# A nanobody interface, mutation by mutation

The target is a carboxymuconolactone decarboxylase-like domain-containing protein from Bacillariophyta.

Target sequence: MSTTKKNQGDADDERNYAYVPTSTNFSARYAGPTQLTPEQETLRQSILASRPHTGLSGPFGPWLAVPPIANPSQQLGRVVRYETSLKFRESELVILLTGAKYKSEAEFDIHVQEARRAGVGWDVIHSIPRGKLLSGTTVGGRPLPKDEVEFSLENVKKCMIPMLENEHEECKVQVDETDTTNIEEARRRTKEREVSILLFAAELLDRSTVTDETYAQTKEVLGDDSVLVEITAIIGYYAYVGMTLNVFRIPSAMPPMS

Starting nanobody, numbered sequentially along the chain: EVQLVESGGGLVQPGRSLTLSCAASGFTIEYSSLGWYRQAPGKQRELVAAIKARYTNYADSVKGRFTISRDNAKNSIYLQMNSLRPEDTALYYCAIGDIRANYYLNSGFVLYWGQGTQVTVSS

All structures and outcomes here are computed predictions, not measurements.

## Along the target's E83–K87 loop

The first mutation is Y104E, in the binder's CDR3, where the tyrosine rests against target K87 and D176. With Y104E present, the binder's predicted hold stays about the same. The glutamate still touches K87 but forms no salt bridge, and hydrogen bonds to target T178 and H53 disappear elsewhere. The starting design remains the parent, the best design so far and the basis of the next mutant.

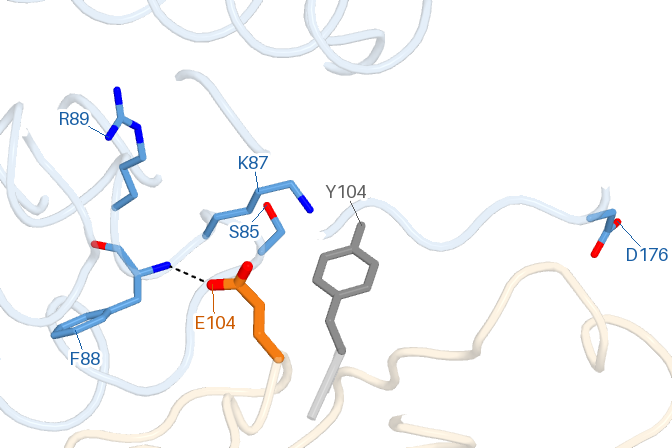
Y104E near target K87 and D176, with the old side chain gray, the new one orange and target residues blue. Dashes in these pictures mark polar contacts in a single prediction; the description keeps to bonds found in a majority of the models.

Next, Y55R, N102D and Y103F are examined. In CDR2, Y55 lies against target T84 and S85 and hydrogen-bonds to E230. In CDR3, N102 bonds to the target's L86 backbone and Y103 touches target S85. Predicted binding is diminished, and the parent stays. No reliable placement emerges, so the cause is unclear.

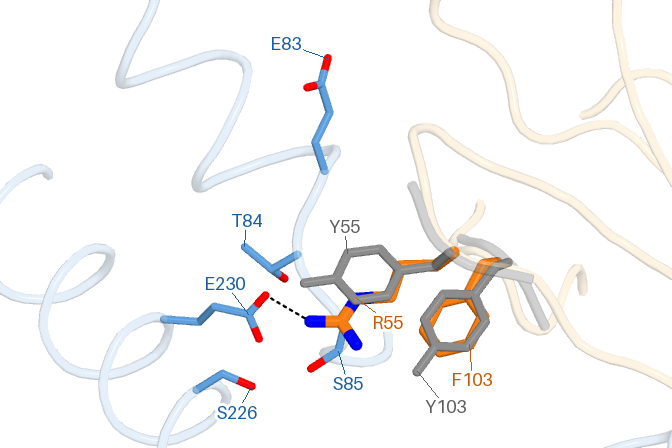
Y55R and Y103F near target T84, S85 and E230.

Y103N, which removes the ring against target S85, is now paired with Y104E beside target K87 and D176. This variant is a stronger predicted binder and becomes the parent. Binder N103 makes no lasting contact, but E104 now forms a salt bridge with target K87, despite the negative D176 nearby. Binder Y37 also gains a hydrogen bond to target E177. Since Y104E alone is neutral, the smaller neighbor may help by letting the glutamate reach the lysine's charge.

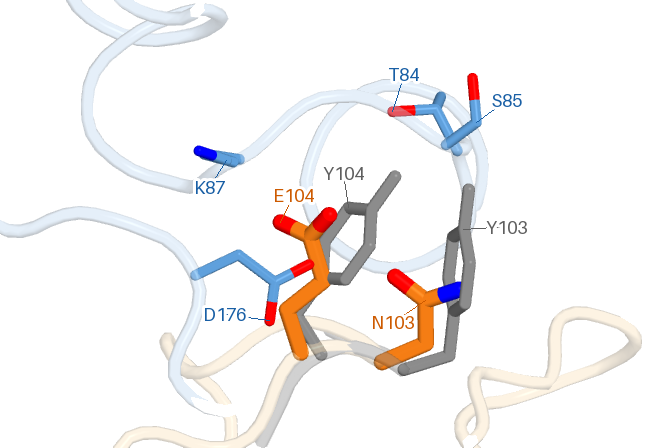
Y103N and Y104E near target S85, K87 and D176.

## Around target F88, E114 and E177

I99Y, R100F and F109V all alter CDR3. Binder I99 touches target P52 and Y82, and binder F109 touches target F88. Binder R100 meets F88 too, hydrogen-bonds to target H53 and forms a salt bridge with target E114. With these mutations, predicted affinity decreases sharply, and they are dropped. There is no dependable model of the complex, though losing the salt bridge plausibly contributes.

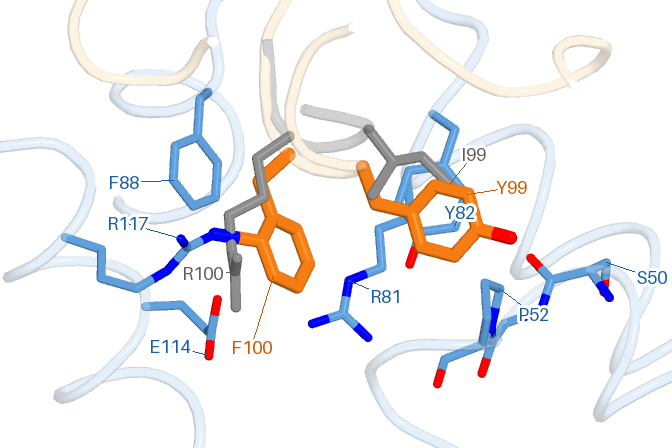
I99Y and R100F near target P52, Y82, F88 and E114.

L105R replaces a CDR3 leucine that only grazes target E177. Applied to the parent, it is predicted to be highly detrimental, leaving no clear binding orientation. So slight a contact does not explain the loss; the leucine may instead support the loop's shape.

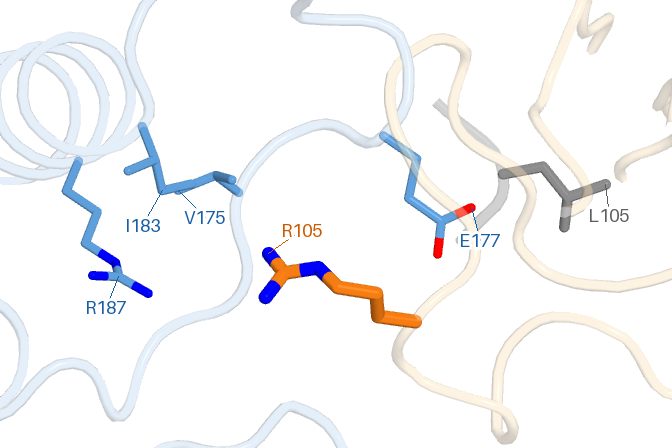
L105R, laid onto the parent's pose, near target V175, E177, I183 and R187.

R100H changes only the arginine that meets target H53, F88 and E114. With histidine there, the predicted hold loosens greatly, and the binder cannot be placed reliably. Histidine is shorter and mostly uncharged, so reach and positive charge toward E114 probably matter, even with target R117 close by.

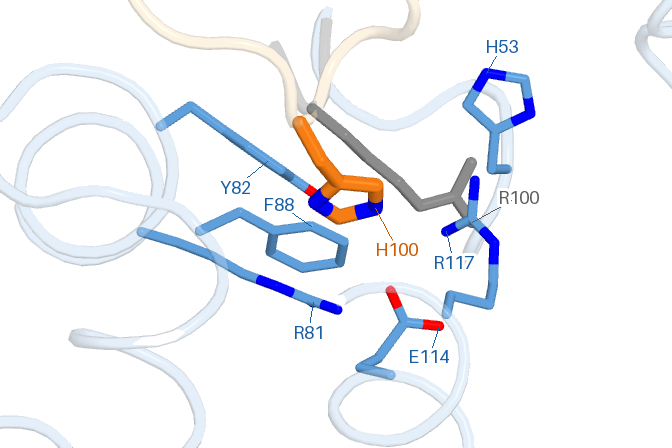
R100H near target H53, F88, E114 and R117.

Here Y58V is examined with R100F. Y58, in CDR2, merely brushes target T178, while R100 pairs with target E114. Modelled binding is greatly diminished, with no trustworthy geometry. A neutral ring cannot form the salt bridge, which may explain the loss, although Y58V could add to it.

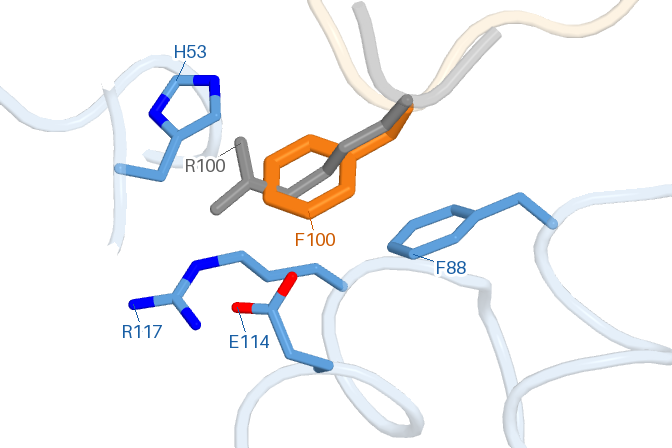
R100F, laid onto the parent's pose, near target H53, F88, E114 and R117.

The next mutant combines A53H, N103W and S107Q. Binder A53, in CDR2, touches target E83; binder N103 has no regular partner; and binder S107 hydrogen-bonds to target E177 through both backbone and side chain. This variant is a far weaker predicted binder, and the parent is kept. Every new side chain is larger, so crowding is possible, but the structure is too uncertain to tell.

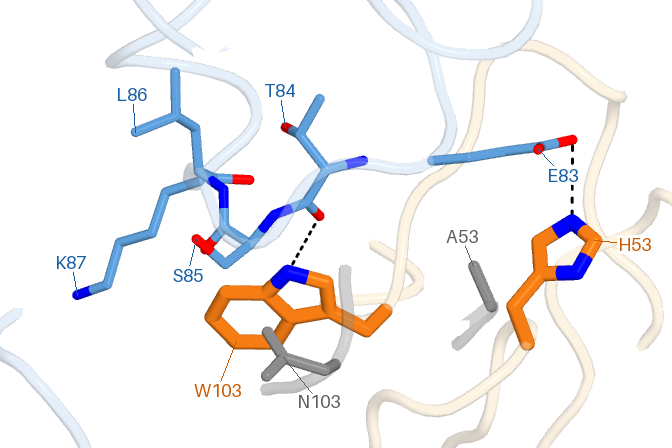
Binder A53H and N103W near target E83, S85 and K87.

## Around target S50–T54 and Y82

I29F, I99E and E104Y come together. I29, in CDR1, has no lasting target contact; I99 touches target P52 and Y82; and E104 pairs with target K87. Given these mutations, affinity is expected to stay about level, so the parent stands. Binder E99 hydrogen-bonds to the backbones and side chains of target H53 and T54. However, the K87 salt bridge goes, as do the bonds from binder D98 and R100 to H53, so gains and losses may cancel.

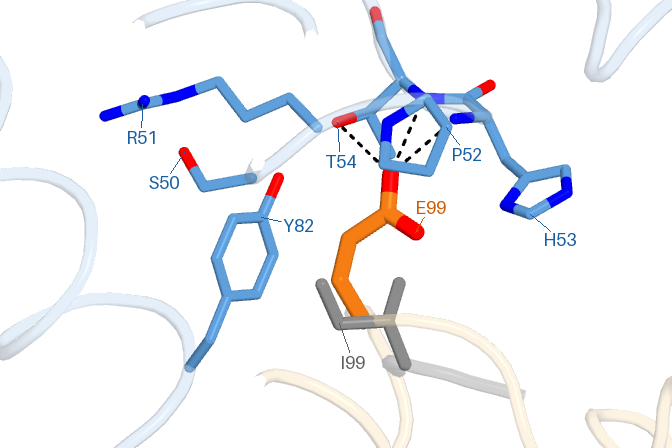
I99E near target P52, H53, T54 and Y82.

I99P and N102Y replace the isoleucine on target P52 and Y82 and an asparagine that now only skims target L86 and K87. Applied together, they are predicted to be detrimental. The binder shifts: P99 touches target H53, while Y102 lies against target R81, Y82 and F88 and bonds to E92. Hydrogen bonds to target H53 and the Y82 backbone are lost, which may outweigh the new packing.

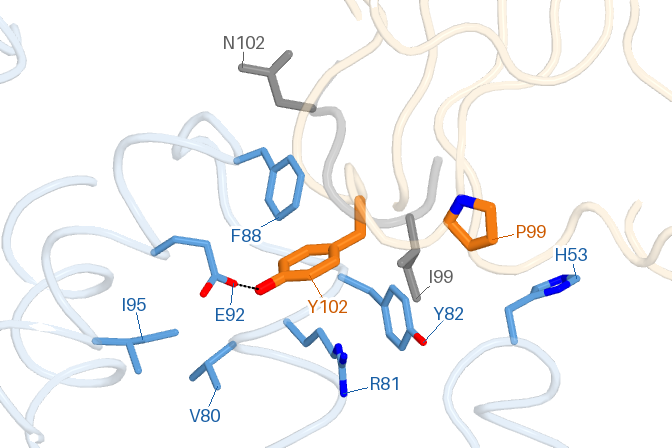
I99P and N102Y, with the parent laid onto the new pose, near target H53, Y82, F88 and E92.

I99Q alone changes the same isoleucine beside target P52 and Y82. Provided glutamine is present, the predicted hold tightens, and this mutant becomes the parent. Q99 touches target H53 and Y82, hydrogen-bonds to the S50 backbone, and bonds to H53 through its own backbone. Binder F27 also reaches H53, though D98 and R100 lose their bonds to it. Glutamine probably suits this site because it offers an amide to exposed backbone while still lying against Y82.

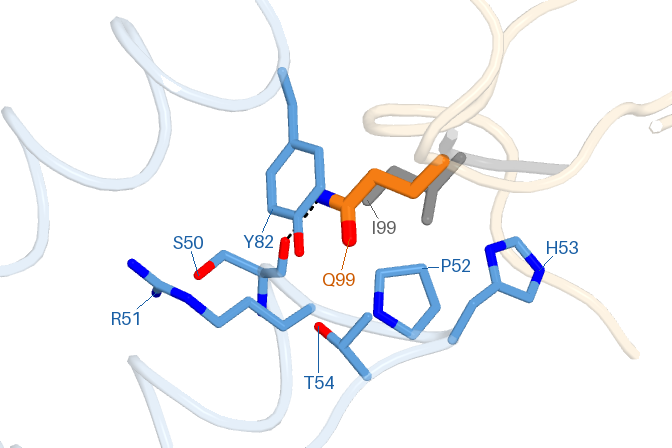
I99Q near target S50, H53 and Y82.

Now Q99I, E104R and G108K are examined. They remove the glutamine bonded to target S50, reverse the charge facing target K87, and enlarge a CDR3 glycine with no regular target contact. Predicted binding is greatly diminished, and no dependable complex emerges. Undoing I99Q probably costs something; repulsion from K87 or strain in the loop may add to it.

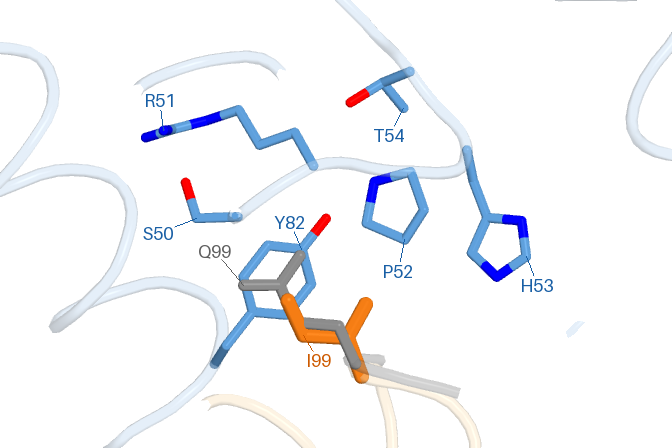
Q99I near target S50, P52, H53 and Y82.

## Target E83–S85 and the surrounding surface

K52S and A53R alter CDR2, while N103Y restores the starting tyrosine. Binder K52 touches target Y82 and bonds to its backbone, A53 touches target E83, and N103 has no steady partner. This variant is a stronger predicted binder and becomes the parent. The binder shifts, and its S52 makes no lasting contact, but R53 forms a salt bridge with target E83 despite nearby R78. Binder Y103, N102 and S32 hydrogen-bond to the target's S85 backbone, T84 backbone and H53, respectively. These polar links probably help, though no single mutation can be credited.

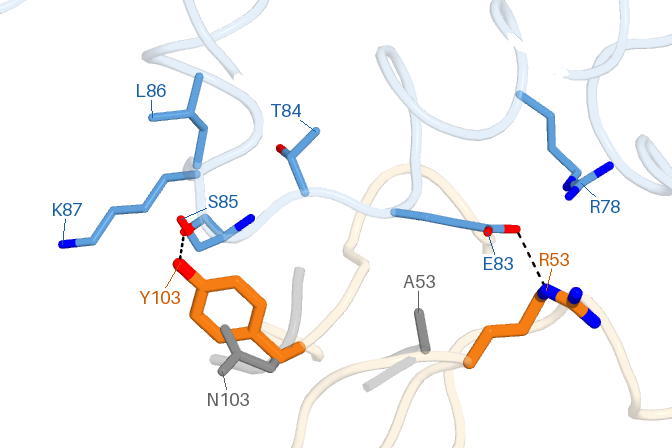
A53R and N103Y near target R78, E83 and S85.

R100Y and Y103H replace the arginine paired with target E114 and the tyrosine bonded to target S85. With both changes, predicted affinity decreases sharply. Binder Y100 touches target R81, Y82, F88 and E114 and bonds to R81, but has no salt bridge. Binder H103 touches S85 without the backbone bond. Packing seems a poor substitute for these polar links.

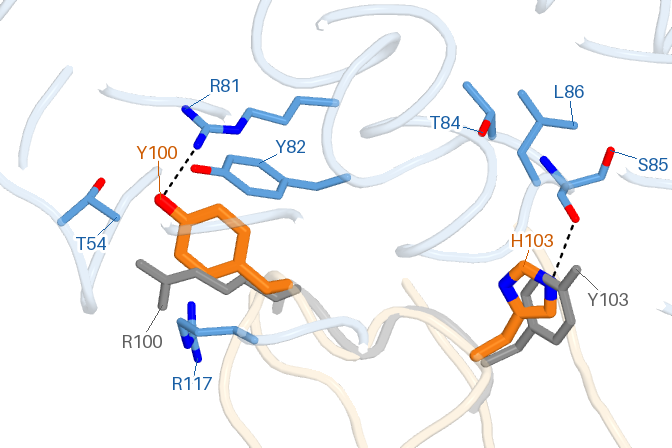
R100Y and Y103H near target R81, Y82, S85 and R117.

R53A, Y55H and Q99P alter the binder residues that respectively pair with target E83, bond to E230 and the S85 backbone, and bond to the S50 backbone. Applied to the parent, they are predicted to be highly detrimental. All those links vanish, as do contacts from binder F27 and S32 to target H53. Binder H55 bonds to the target's E83 and T84 backbone instead, apparently too little to compensate.

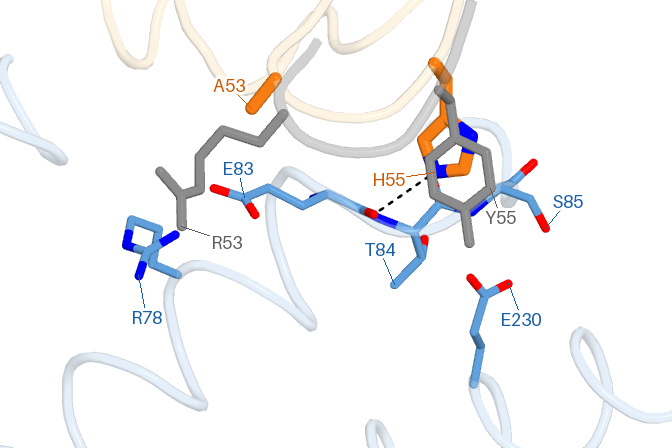
R53A and Y55H near target E83, T84, S85 and E230.

Y112Q changes a CDR3 tyrosine that touches target K6 in the starting design but has no lasting contact in the parent. With Y112Q present, the predicted hold is about the same, and the parent is kept. The binder shifts, but Q112 also finds no partner, suggesting that this position contributes little here.

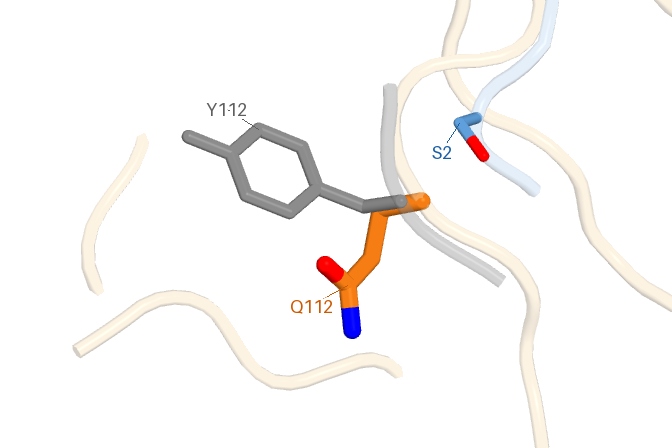
Y112Q near target S2.

## The whole interface

The best design carries K52S, A53R, I99Q and Y104E, with position 103 back to tyrosine. It is predicted to bind far better than the start, and its interface is modelled with confidence.

Final sequence: EVQLVESGGGLVQPGRSLTLSCAASGFTIEYSSLGWYRQAPGKQRELVAAISRRYTNYADSVKGRFTISRDNAKNSIYLQMNSLRPEDTALYYCAIGDQRANYELNSGFVLYWGQGTQVTVSS

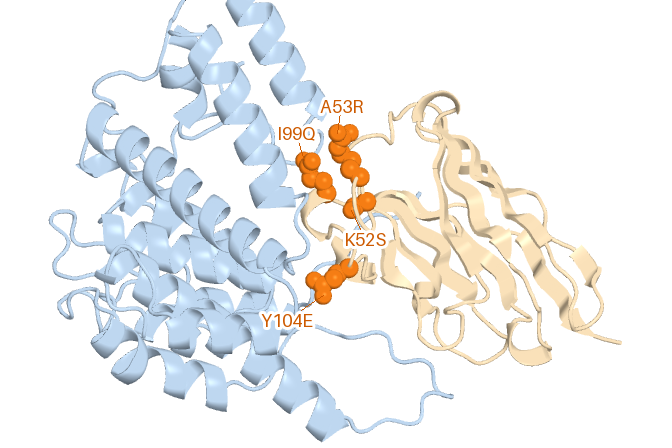
The final complex, target pale blue and binder pale orange, with side chains that differ from the start as orange spheres.

The predictions most consistently favor arginine at binder position 100, lying against target F88 and pairing with E114. At position 99 they favor glutamine over isoleucine, reaching the target's S50 backbone while staying on Y82. Leucine 105 is worth keeping despite its minimal contact.

Evidence from combined mutations is less direct. It favors a positive residue at binder position 53 opposite target E83, and tyrosines at 55 and 103 that bond to the target's S85 backbone, with Y55 also reaching target E230. Position 103 depends on context, since asparagine helps in an earlier parent. Glutamate at 104 fits beside target K87, but is neutral alone and has no salt bridge in the final model.

The predictions disfavor histidine or other aromatic rings at 100 and arginine at 105. Both mutants with proline at 99 also fare worse, though each carries other changes. Overall, they favor keeping well-placed salt bridges and hydrogen bonds over trading them for extra packing.